# Nanobody interface with a molybdopterin synthase sulfur carrier subunit

Target, the sulfur carrier subunit from Cyanobacteriota: MPQDRITVTIALFAIYRDAFGVERLEREFPPQTPVKAVLEQLIAERPELAPWRELTDLGIGDGFVPPDTHLRDGDEVVLIPPVSGGSPQPQ

Starting binder, a 125-residue nanobody (VHH): QVQLVESGGGVVQPGRSLRLSCAASGSISGSFTMGWYRQAPGKQRELVASIRTSDGGTNYADSVKGRFTISRDNSKNTMYLQMNSLKPEDTAVYYCYAARIIRGPDGSPEPVYYWGQGTQVTVSS

The site centres on the target's Gly61 to Pro67 loop, including Phe64, which all three binder CDRs touch. CDR3 also reaches target Phe13, Glu76, Val78 and Ile80, while the framework meets target Pro82 and Val83. Numbering is sequential along each chain and follows no antibody scheme.

All structures and binding outcomes here are computed, not measured. Each round edits the reference, the best binder so far.

## CDR1 and CDR2 at the Phe64 loop

In this model, threonine in place of Ser31 with lysine in place of Arg52 appears to leave the binder far worse at binding. Thr31 keeps serine's hydrogen bond to the target's Phe64 backbone. Lys52 forms a salt bridge with target Asp57 but gives up arginine's packing against Phe64, Val65 and Pro66. That packing may be worth more than the charge pair, though the edits are not separated. Neither is kept.

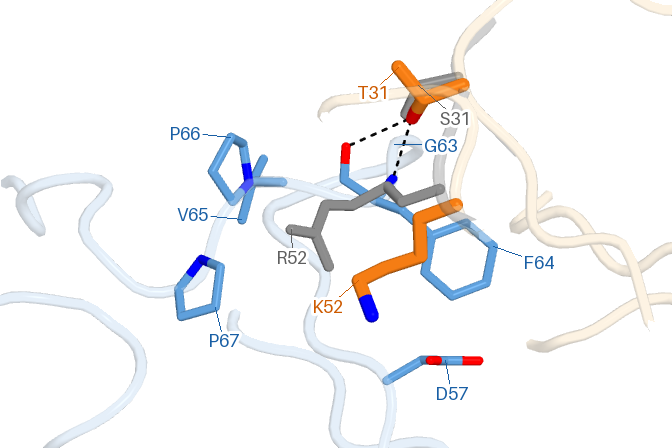
Lysine in place of Arg52 and threonine in place of Ser31 near target Asp57 and Phe64, with old side chains gray, new ones orange and target residues blue. The close-ups each come from a single predicted structure, whose polar contacts are dashed; the text counts only contacts that most of the models share.

## CDR3 and the surface from Phe13 to Val83

With histidine in place of Ile101, predicted binding appears greatly diminished. Isoleucine lies against target Asp62, Gly63, Phe64, Val78 and Ile80, whereas the variant cannot be placed reliably. A flat, polar ring probably suits this largely nonpolar spot poorly, and Ile101 stays.

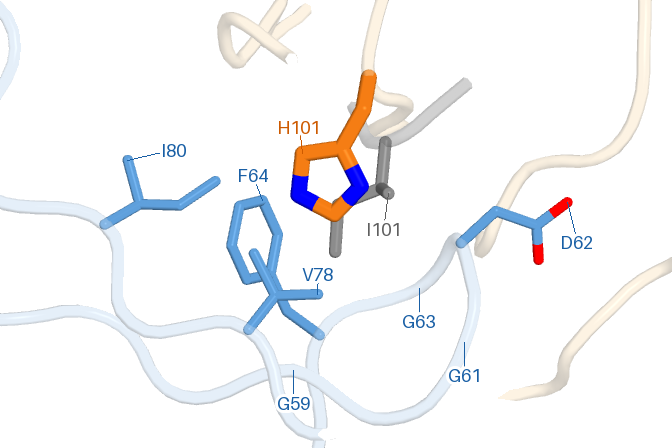
Histidine in place of Ile101, among target Phe64, Val78 and Ile80.

Per the model, tyrosine in place of Arg103 probably leaves recognition of the target intact. The salt bridge to target Glu76 becomes a hydrogen bond, and the ring rests against Gly61, Asp62 and Glu76. New packing may offset the lost charge pair. The reference is unchanged.

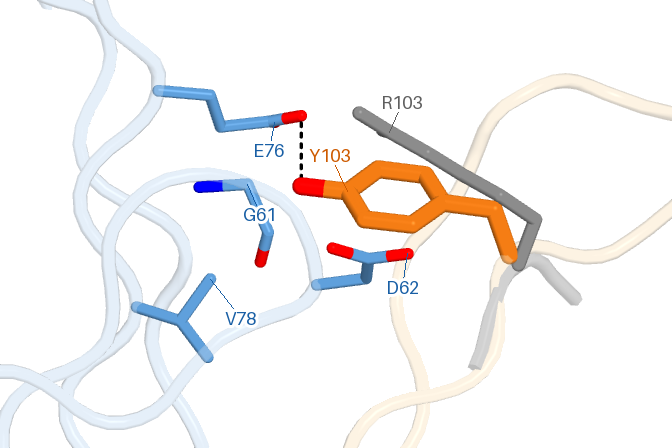
Tyrosine in place of Arg103, beside target Gly61, Asp62 and Glu76.

Glycine in place of Pro111 sends predicted binding sharply down against the reference. Proline touches target Phe13 and Ile80, and without it no dependable binding arrangement emerges. Glycine removes the nonpolar ring and loosens the backbone, either of which could matter. The edit is dropped.

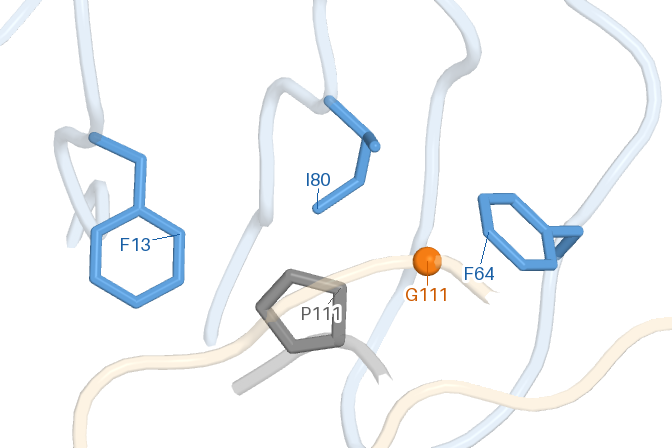
Glycine in place of Pro111, near target Phe13 and Ile80.

Glutamate in place of Tyr113 is expected to weaken binding severely. Tyrosine covers target Val83, while the variant's position is uncertain. A charged carboxylate is probably a poor substitute for an aromatic ring against valine, so the tyrosine remains.

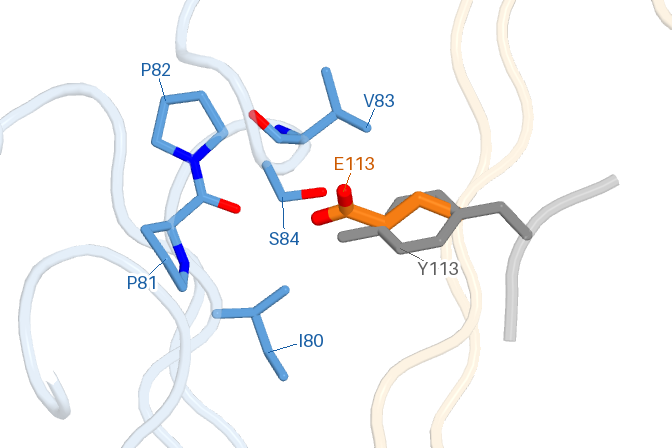
Glutamate in place of Tyr113, near target Pro82 and Val83.

The model suggests that arginine in place of Ala99 with threonine in place of Pro109 leaves affinity much lower than before. In the reference, Ala99 touches target Phe64, and Pro109 meets target Ala11, Glu76 and Val78. Both edits add polarity at packing positions, but with no trustworthy structure for the pair, neither can be singled out. Both are discarded.

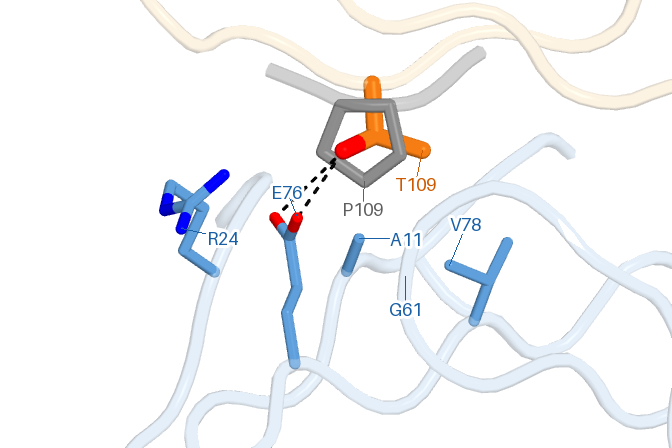
Threonine in place of Pro109, near target Ala11, Glu76 and Val78.

In this model, phenylalanine in place of Pro111 appears to make a far weaker binder. The ring keeps proline's contacts with target Phe13 and Ile80 and adds Val78, but binder Ile101 loses its hold on target Val78 and Ile80. Since glycine also fares badly, proline's particular shape and stiffness seem to matter. Pro111 stays.

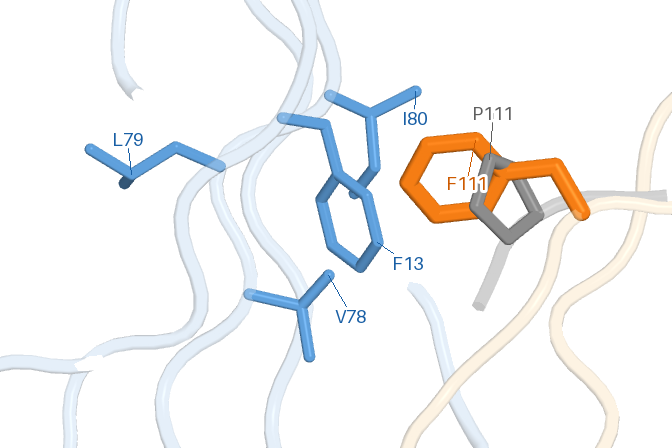
Phenylalanine in place of Pro111, with target Phe13, Val78 and Ile80.

## CDR2 and CDR3 together

With isoleucine in place of Arg52 and lysine in place of Pro111, modelled binding appears heavily diminished. The original residues lie against target Phe64 to Pro66 and against Phe13 and Ile80, respectively, and the variant has no clear placement. Losing the proline could suffice, so this round says little about Ile52. Neither edit is kept.

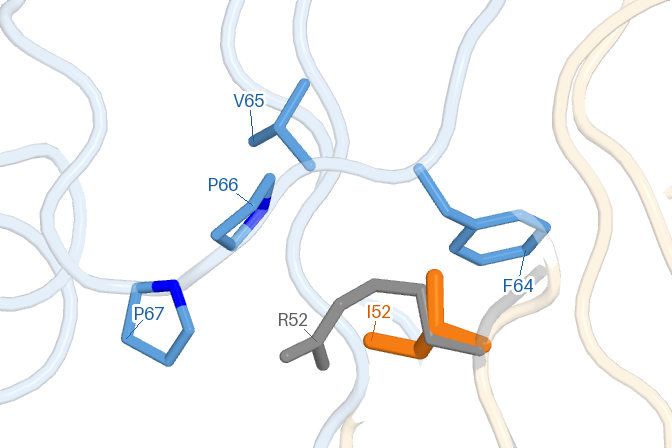
Isoleucine in place of Arg52, laid onto the earlier design's pose beside target Phe64, Val65 and Pro66.

Per the model, isoleucine in place of Asp55 with histidine in place of Ile101 probably impairs recognition severely. Asp55 touches target Pro66 in the reference, but the variant's contacts cannot be read reliably. His101 already does comparable harm alone, and Ile55 evidently fails to rescue it. The starting design remains the reference.

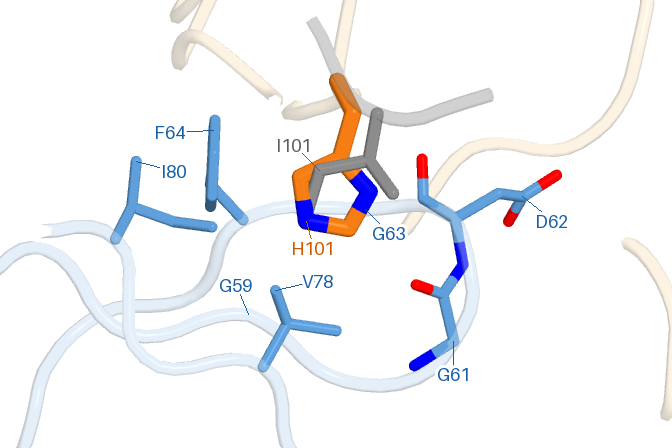
Histidine in place of Ile101, near target Asp62, Phe64 and Val78.

## Around Phe64 and Val78

Glycine in place of Ser31 moves predicted binding up against the reference. The hydrogen bond to target Phe64 now runs backbone to backbone, and binder Thr33 gains contact with target Asp57. Binder Arg52 and Ala99 ease away from target Phe64, and Ile101 from target Ile80. Lacking a side chain may let CDR1 fit the target backbone more closely. This variant becomes the reference.

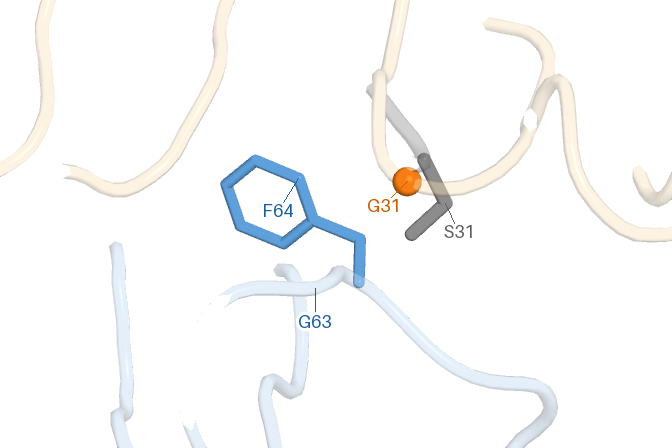
Glycine in place of Ser31, beside target Gly63 and Phe64.

Leucine in place of Pro109 is expected to improve binding. It retains the contacts with target Glu76 and Val78 and trades Ala11 for Gly61. A longer nonpolar side chain plausibly fills this space better, and proline's rigidity seems dispensable here. Leu109 joins Gly31 in the reference.

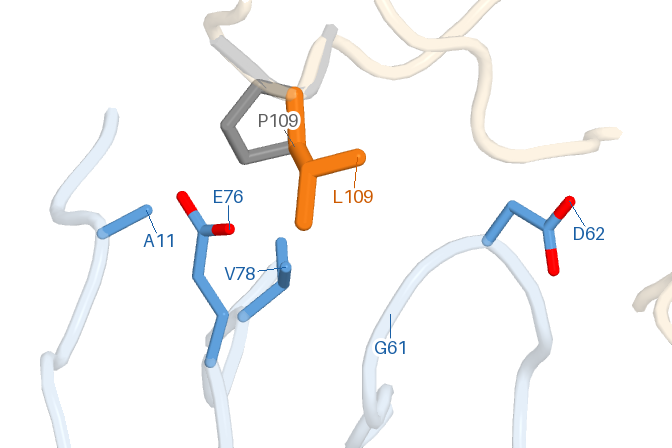
Leucine in place of Pro109, with target Gly61, Glu76 and Val78.

The model suggests that valine in place of Ala99 leaves affinity about where it was. Alanine now only grazes target Phe64, whereas valine packs against it. Binder Arg52 and Ser54 also gain contacts with that residue, while Ile101 loses target Gly63. The contacts do not explain the lack of a gain, and the edit is not kept.

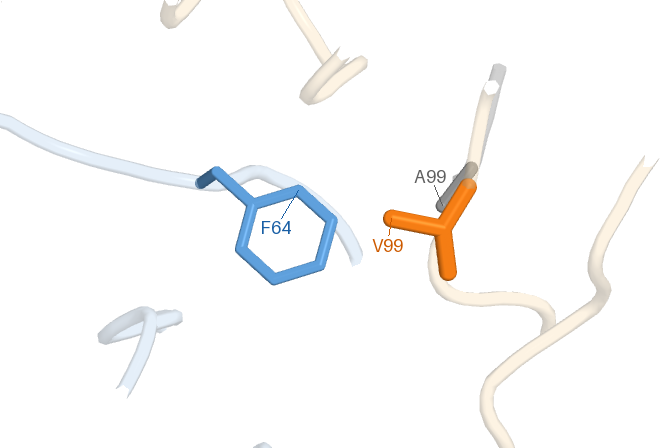
Valine in place of Ala99, facing target Phe64.

In this model, threonine in place of both Gly31 and Ser54 appears to leave the binder worse at binding. Thr31 still hydrogen bonds to the target's Phe64 backbone, but glycine's backbone pairing is gone. Position 54 skims target Phe64 to Pro66 before and after. Losing glycine is the likelier cause, though it is not isolated, and both edits are dropped.

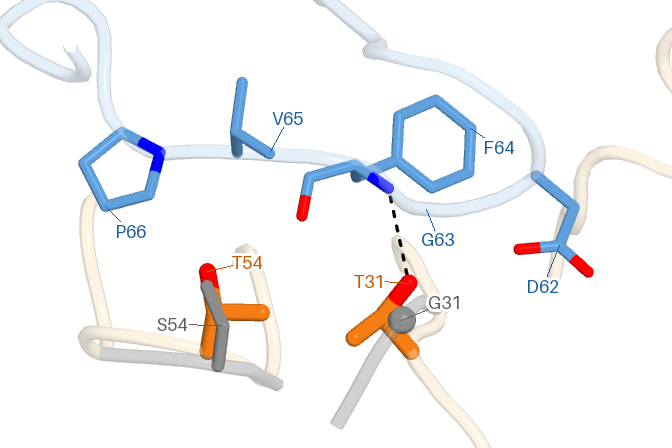
Threonine in place of Gly31 and of Ser54, along target Asp62 to Pro66.

With valine in place of Thr33 and leucine in place of Ala99, predicted binding appears enhanced. Val33 keeps threonine's contacts with target Asp57 and Phe64, with a methyl where the hydroxyl was. Leu99 rests against Phe64, which alanine hardly reaches, and binder Arg52 regains it too. A more complete nonpolar surround for the ring may explain the gain, but the credit belongs to the pair. Both enter the reference.

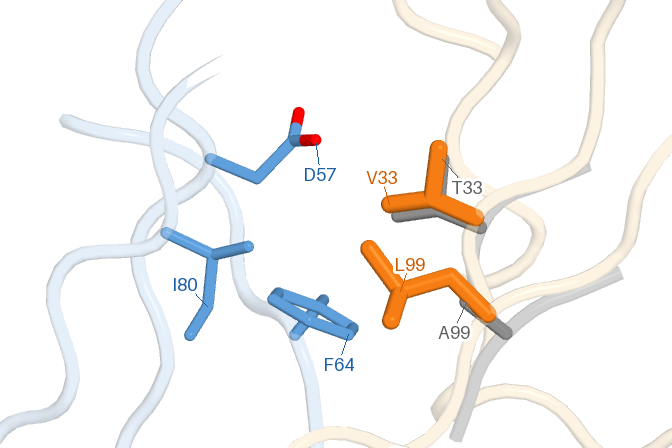
Valine in place of Thr33 and leucine in place of Ala99, near target Asp57, Phe64 and Ile80.

Per the model, tryptophan in place of Leu99 with leucine in place of Ile101 probably impairs recognition greatly. Both reference residues touch target Phe64, and the variant settles into no reliable arrangement. Tryptophan may be too bulky, or leucine's different branching may fit poorly. The reference stands.

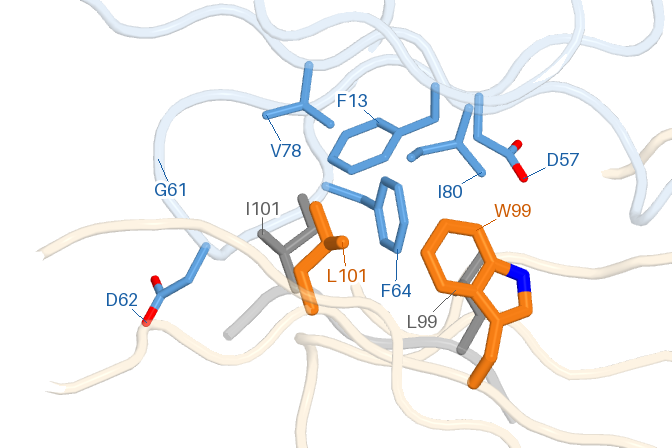
Tryptophan in place of Leu99 and leucine in place of Ile101, around target Phe64, Val78 and Ile80.

Arginine in place of Val33 with glutamine in place of Tyr114 takes predicted binding far below the reference. Arg33 still touches target Asp57 and Phe64 and adds a salt bridge to Asp57. Position 114 loses its faint contact with target Gln91, and binder Asn59 loses a hydrogen bond to the target's Glu54 backbone. Accommodating a large charged group may cost more than the bridge returns, though the glutamine could also contribute. Neither is kept.

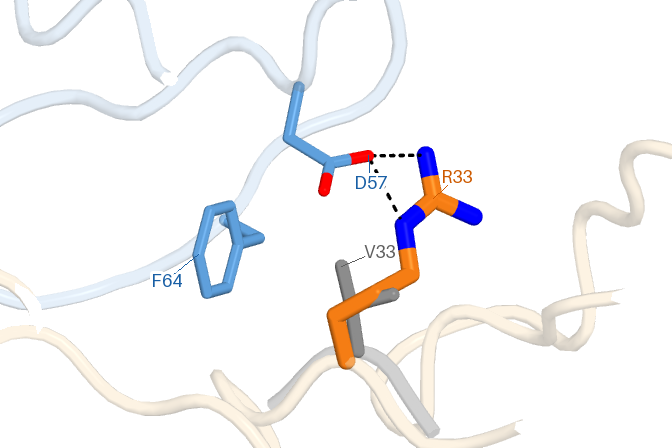
Arginine in place of Val33, beside target Asp57 and Phe64.

Glycine in place of Ser54 is expected to leave binding essentially as is. Serine's hydrogen bond to the target's Phe64 backbone disappears, as does binder Arg52's contact with that residue, which suggests that these contacts contribute little on balance. Ser54 stays.

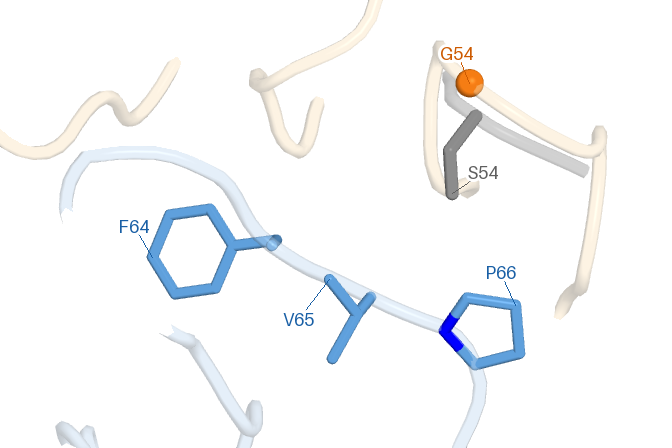
Glycine in place of Ser54, near target Phe64, Val65 and Pro66.

## The whole interface

The best design carries glycine in place of Ser31, valine in place of Thr33, leucine in place of Ala99 and leucine in place of Pro109. It is predicted to bind far better than the start, with a confidently modelled interface.

Final sequence: QVQLVESGGGVVQPGRSLRLSCAASGSISGGFVMGWYRQAPGKQRELVASIRTSDGGTNYADSVKGRFTISRDNSKNTMYLQMNSLKPEDTAVYYCYALRIIRGPDGSLEPVYYWGQGTQVTVSS

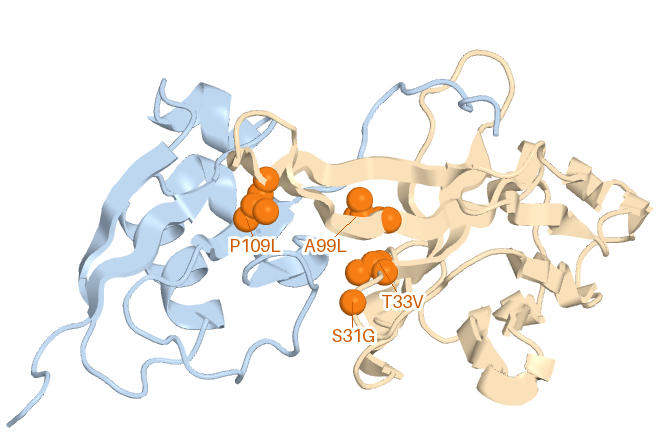
The final complex, with the target pale blue, the binder pale orange and side chains that differ from the start as orange spheres.

The predictions favor close, mostly nonpolar packing around target Phe64. On the binder, that means glycine at 31 for backbone pairing, valine at 33 together with leucine at 99, and isoleucine at 101. Toward target Val78, Ile80 and Phe13, they favor leucine at 109 and proline at 111, with Tyr113 covering target Val83. Binder Arg52 is worth retaining, although it is only ever replaced alongside another edit. There is more freedom at 103, where arginine or tyrosine serves against target Glu76, and at 54, where serine or glycine will do.

The predictions argue against histidine at binder position 101, glutamate at 113 and replacing Pro111. They also give no support to arginine or tryptophan at 99, or to pursuing a salt bridge with target Asp57: each appears only in paired edits with much weaker predicted binding.